Q: What surface does this minibinder cover on its target, the toxin CcdB from Roseobacteraceae?
Target: MAQYRVYRLQGGELVLDLQTDMIATSTRIVARLVPPEEVGPALKDATPILRVDGRPMLLLTTHMAAVPGAILQDEVQDLSGDSYTILRAVDMVFTGI
Starting binder: SILEALSEINVDDFDSAEEYQEKIRKVMKENKEEAKKLSPKDREEYRTIIFQLMNAAQSKFESSYKNGDIDKYFSFDLNFFFS

In silico complex, binder last:
Amino acid sequence: MAQYRVYRLQGGELVLDLQTDMIATSTRIVARLVPPEEVGPALKDATPILRVDGRPMLLLTTHMAAVPGAILQDEVQDLSGDSYTILRAVDMVFTGI
Amino acid sequence: SILEALSEINVDDFDSAEEYQEKIRKVMKENKEEAKKLSPKDREEYRTIIFQLMNAAQSKFESSYKNGDIDKYFSFDLNFFFS
Repeated sequence: MAQYRVYRLQGGELVLDLQTDMIATSTRIVARLVPPEEVGPALKDATPILRVDGRPMLLLTTHMAAVPGAILQDEVQDLSGDSYTILRAVDMVFTGI
Repeated sequence: SILEALSEINVDDFDSAEEYQEKIRKVMKENKEEAKKLSPKDREEYRTIIFQLMNAAQSKFESSYKNGDIDKYFSFDLNFFFS
């Protein structure tokens, strides 16, 4: 597992690893990626749209979870090229814009 | 400072995940204007401290199942700024 990687969980959910590689813990901080049509009004830049496997997905930055690293096995994409957008969203959520 | 205030939160002082989360949220809300003005270096530290607090909750309260598959782990609702 590594920051900015997208994993598919056993139940089929997609999650993005948000945790800096500077923290060495058995758990990782993640947020779900969901189809934008499944959510109400997005918070724009705080819940950004990211392209995963060619599909637009909304990052639920407002709802984070600490999960065991062991469940982060099925890496489906590397979003490190979107690091600015992702970190901006995390900062907006943590400061409340 | 908000970095000092967050660093003083010790998961071992709390009997429930809910009380722990509320303390974190309160500190974040009370120091919101300072948080907006953090230098890039201090903002990185701010994120790091918050992530560490969340990981500590999972370690202490582990399997605090709330909702759904991913929500069976410790989760932190950050909507309080935007609602």

A: It covers the target's last helix, around Asp91 and Phe94, and the neighbouring strands and loops. The binder's third helix lies across this surface, while its tail pairs backbone to backbone with target Thr62, Met64 and Ala66. All structures and outcomes here are computed, not measured, and real binding may differ.

Q: Would Q52R be a step backward?

A: No, the prediction is more like standing still. Binder Gln52, in the third helix, only grazes target Ile23, and arginine finds no lasting partner. The starting design remains the template, the best so far.

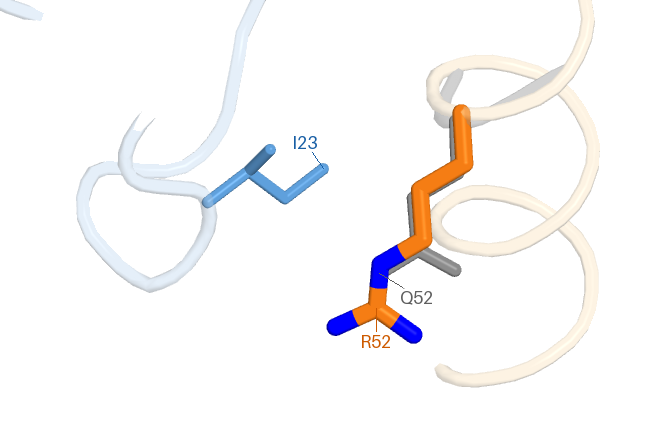
Q52R near target Ile23, with the old side chain gray, the new one orange and target residues blue. The close-ups each come from a single predicted structure, whose polar contacts are dashed; a bond that most other predictions lack is treated as absent in the text.

Q: Following R47Y, how does the binder compare with the template?

A: It is predicted to bind worse. Arg47, in the same helix, lies against target Leu87, Val90 and Phe94 and forms a salt bridge with Asp91. Tyrosine hydrogen-bonds to Asp91 but gives up Leu87, Val90 and the charge pairing, which probably explains the decline.

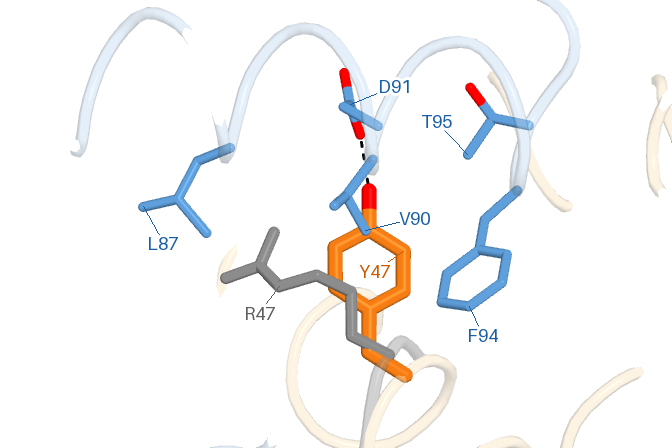
R47Y with target Leu87, Val90, Asp91 and Phe94.

Q: Does F81L improve affinity?

A: No, predicted affinity is steady. Phe81, in the binder's tail, rests on target Phe94, Thr95 and Gly96, whereas leucine just brushes Val93 and Gly96. The ring seems dispensable.

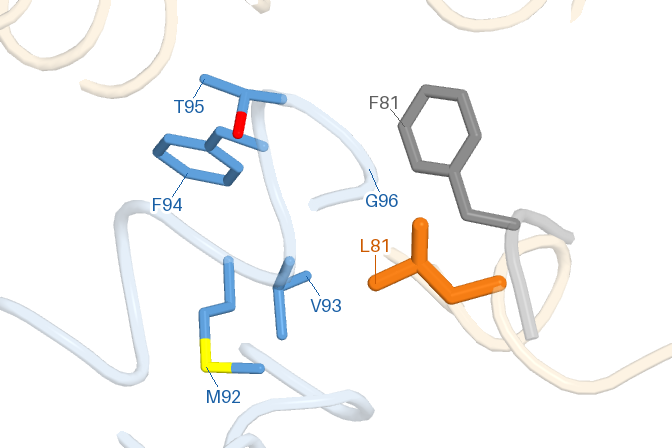
F81L beside target Val93 through Gly96.

Q: If you tried N79S, what would you anticipate?

A: Essentially no change in modelled binding. Asparagine and serine, both small and polar, each touch target Thr62 from this loop position.

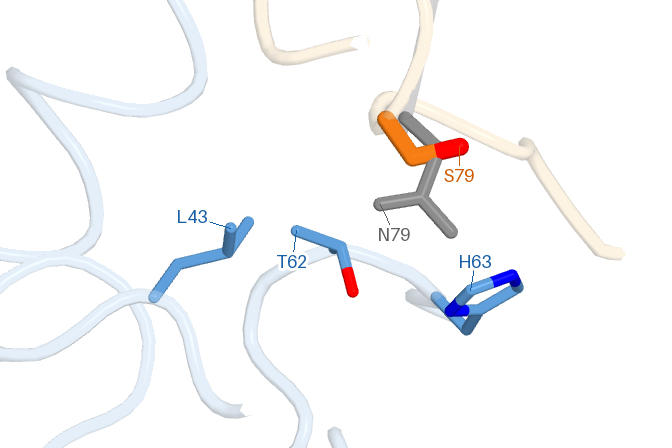
N79S with target Leu43, Thr62 and His63.

Q: Before I put N55T on the order sheet, does it hurt binding?

A: No, it is predicted to help, and it joins the template. Asn55, in the third helix, hydrogen-bonds to target Gln19 and Thr27 and touches Ile29. Threonine here simply leans on Thr27, and some packing elsewhere disappears. Its compact shape may fit better, but the contacts don't explain the gain.

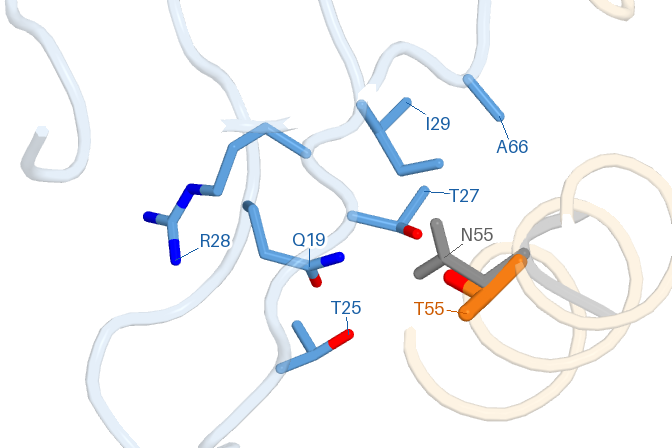
N55T among target Gln19, Thr25, Thr27 and Ile29.

Q: Is Y73M better, worse or the same?

A: The same, by prediction. The binder's loop residue Tyr73 covers target Val67, Pro68 and Ile71, while methionine makes no stable contact. Binder Tyr65 moves onto Val67 and Pro68, perhaps compensating.

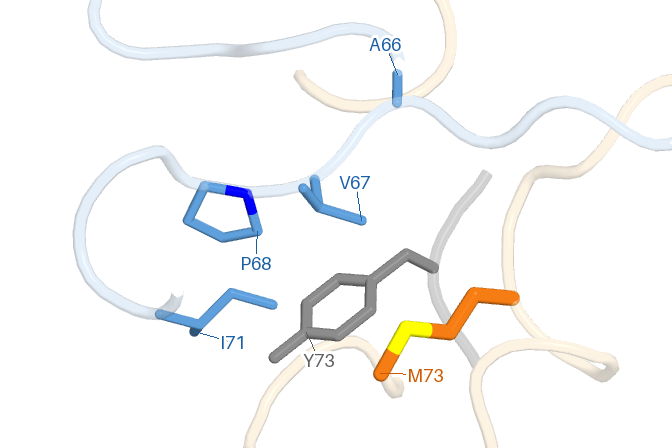
Y73M near target Val67, Pro68 and Ile71.

Q: Would F82T set the binder back?

A: No, it is expected to hold its ground. Phe82, near the tail's end, meets target Leu43, Val93 and Gly96, and the smaller, polar threonine leaves them all. The binder also shifts, gaining a backbone hydrogen bond between its Gly68 and target Gln10, so new contacts may mask a loss.

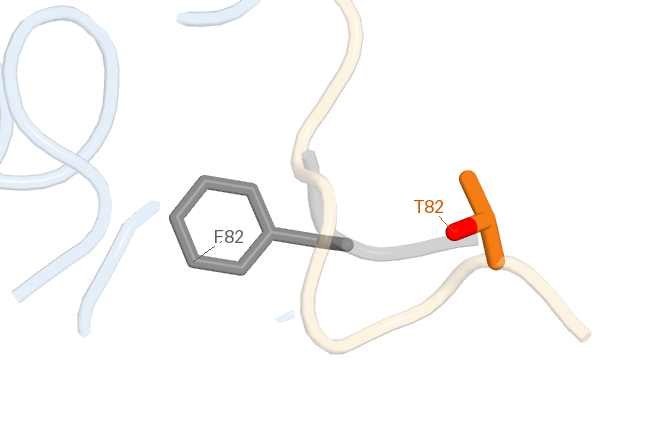
F82T, with the old binder laid onto the new pose.

Q: After L78F, how does binding compare?

A: It is predicted to be better, so the template now carries N55T and L78F. Both side chains sit in the tail against target Thr62, Met64, Val93 and Phe94, with the same backbone bond to Thr62. The larger ring plausibly fills this mostly hydrophobic hollow more completely. Binder Asp71 also gains a hydrogen bond to target His63.

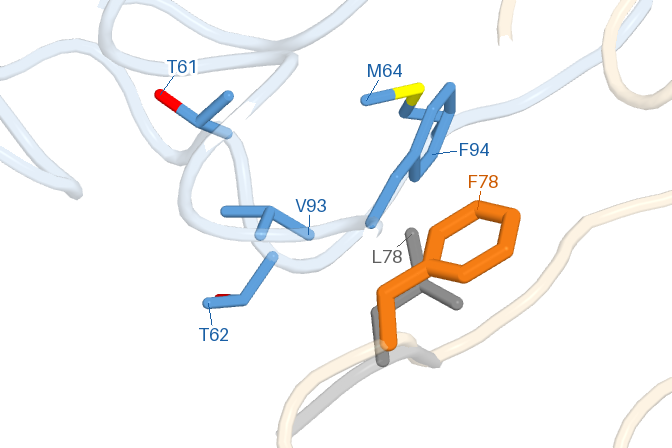
L78F among target Thr62, Met64, Val93 and Phe94.

Q: Does affinity rise with F76L?

A: No, computed affinity holds level. This binder strand position hydrogen-bonds to target Met64 through its backbone, which leucine does as well as phenylalanine.

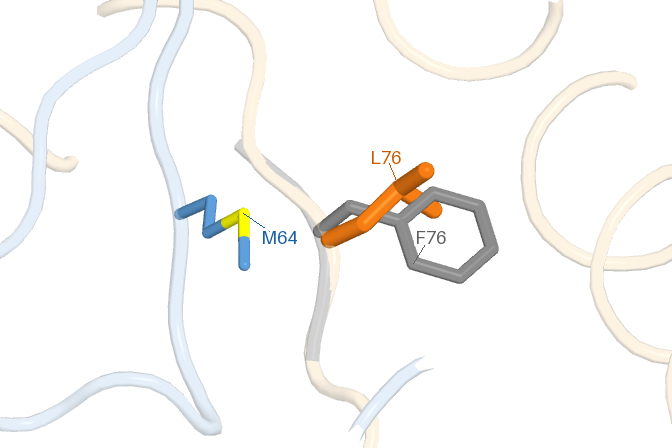
F76L beside target Met64.

Q: What would you expect from F74W?

A: A decline in predicted binding. Binder Phe74, just before the strand, bonds backbone to backbone with target Ala66, and tryptophan keeps that bond. The contacts offer no explanation, though the bulkier ring might sit poorly within the binder itself.

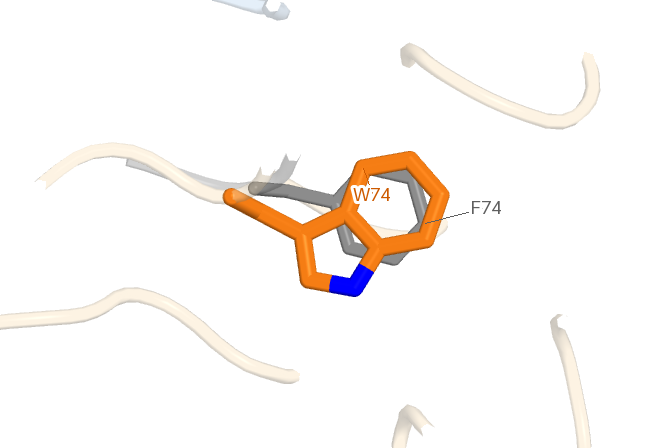
Close-up of F74W in the binder.

Q: Before I order R47F, does it harm binding?

A: Yes, predicted binding suffers badly. Phenylalanine still touches target Val90, Asp91 and Phe94, but loses Leu87 and the salt bridge. Unlike tyrosine, it cannot even hydrogen-bond to Asp91. Both swaps suggest that this carboxylate wants a polar partner, preferably a positive one.

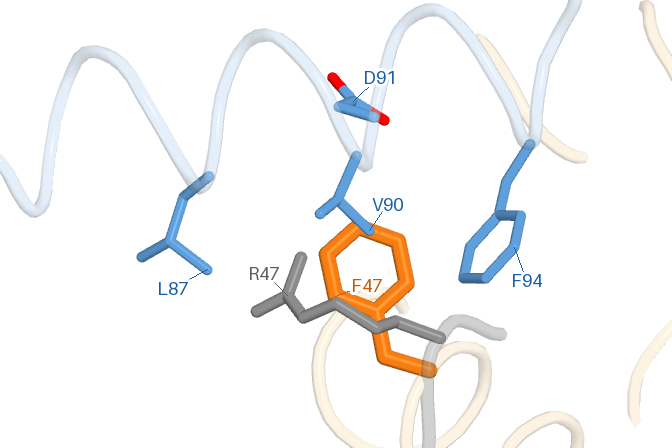
R47F with target Leu87, Val90, Asp91 and Phe94.

Q: Does M54V come out better, worse or the same?

A: Worse, as modelled. From the third helix, Met54 reaches target Ile29, Met64 and Ala65, while valine reaches only Ile29. The short, branched side chain probably leaves a gap against the target's strands.

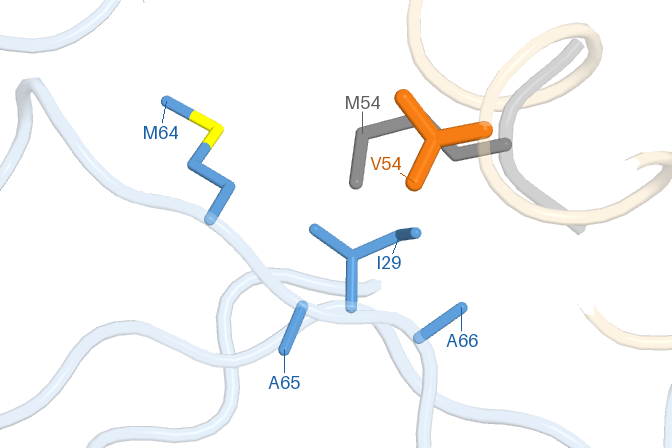
M54V with target Ile29, Met64 and Ala65.

Q: Would F74Y be a step backward?

A: Yes, binding is predicted to worsen. The backbone bond to target Ala66 survives, though binder Ser75 slips off target Ala65. With tryptophan also faring worse, there may be little room for anything beyond phenylalanine, but the contacts don't establish that.

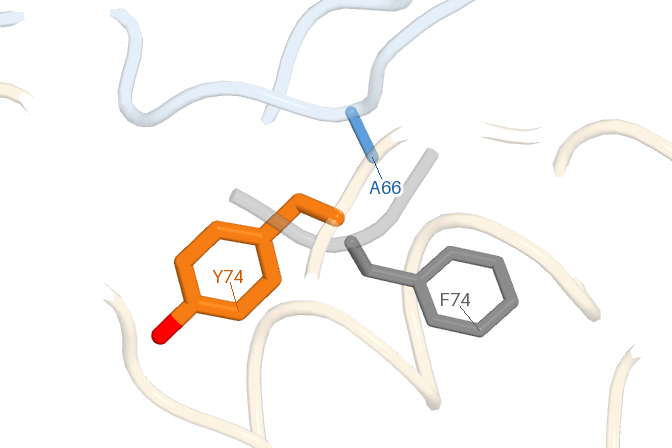
F74Y near target Ala66.

Q: With F51L, how does the binder compare with the template?

A: It is expected to bind comparably. Phe51, in the third helix, spans target Leu18, Gln19, Ile29 and Phe94. Leucine keeps Ile29 and picks up Thr20, so a smaller hydrophobic group apparently suffices.

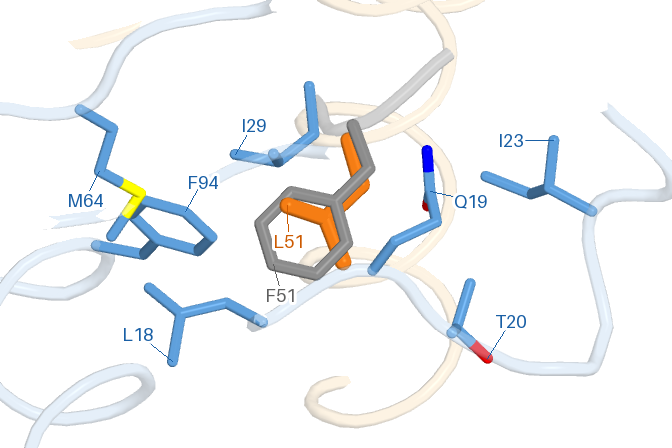
F51L among target Leu18, Gln19, Thr20, Ile29 and Phe94.

Q: Does F82L strengthen binding?

A: No, predicted strength is unchanged. Leucine preserves the ring's contacts with target Leu43, Val93 and Gly96. Since threonine is tolerated too, this position looks permissive.

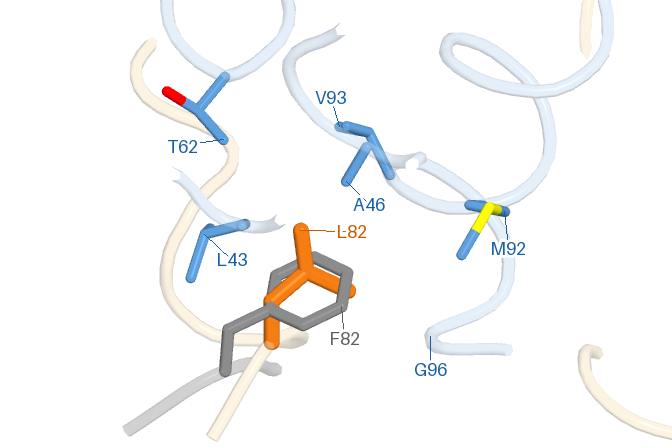
F82L with target Leu43, Val93 and Gly96.

Q: What outcome would you anticipate for Y73W?

A: Essentially no predicted change. Tryptophan stays on target Val67 and Pro68 but loses Ile71, while binder Tyr65 and Ile70 gain contact with target Leu9. As with methionine, neighbours may make up the difference.

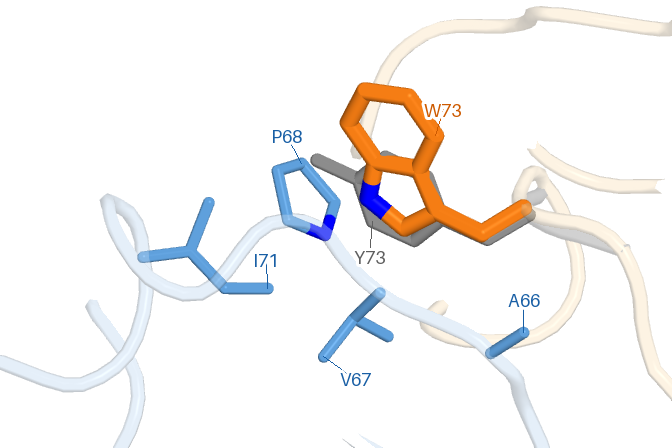
Y73W near target Val67, Pro68 and Ile71.

Q: Before D77P goes on the order sheet, does it hurt?

A: Yes, modelled binding suffers. Aspartate and proline both only skim target Thr62 and His63, but binder Asp71 loses its hydrogen bond to His63, and binder Ile70 leaves target Val67. Proline restricts the backbone and lacks an amide hydrogen, so it may distort the binder's short strand.

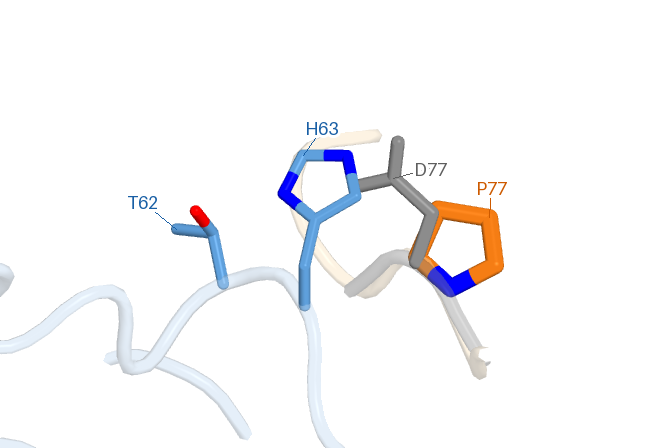
D77P beside target Thr62 and His63.

Q: Which design comes out best overall?

A: The one carrying N55T and L78F, which is predicted to bind far better than the start, with a confidently modelled interface. In that model, binder Thr55 does hydrogen-bond to target Gln19, and binder Asp71 forms a salt bridge with target Arg32.
Final binder: SILEALSEINVDDFDSAEEYQEKIRKVMKENKEEAKKLSPKDREEYRTIIFQLMTAAQSKFESSYKNGDIDKYFSFDFNFFFS

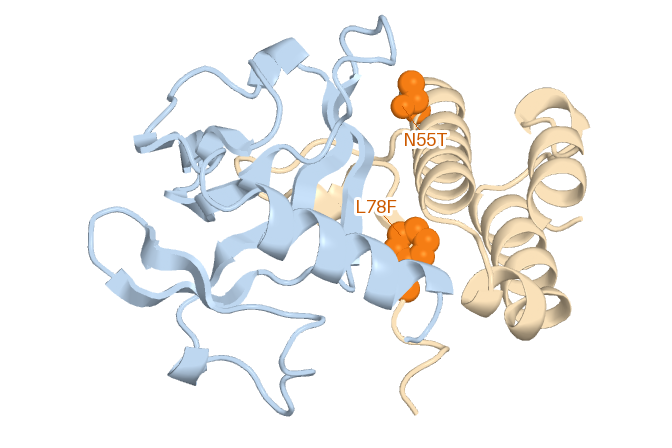
The final complex, with the target pale blue, the binder pale orange and the side chains that differ from the start as orange spheres.

Q: What does this target want from a binder?

A: The predictions favor hydrophobic cover around target Phe94 and Met64, a positive partner for Asp91, and backbone pairing along Thr62, Met64 and Ala66. On the binder, that means arginine at 47, a long side chain like methionine at 54, threonine over asparagine at 55, and phenylalanine at 74 and 78. Positions 51, 52, 73, 76, 79, 81 and 82 each tolerate the swaps tried, without clear gain. The predictions argue against uncharged rings at 47, shortening 54 to valine, enlarging the ring at 74, and proline at 77.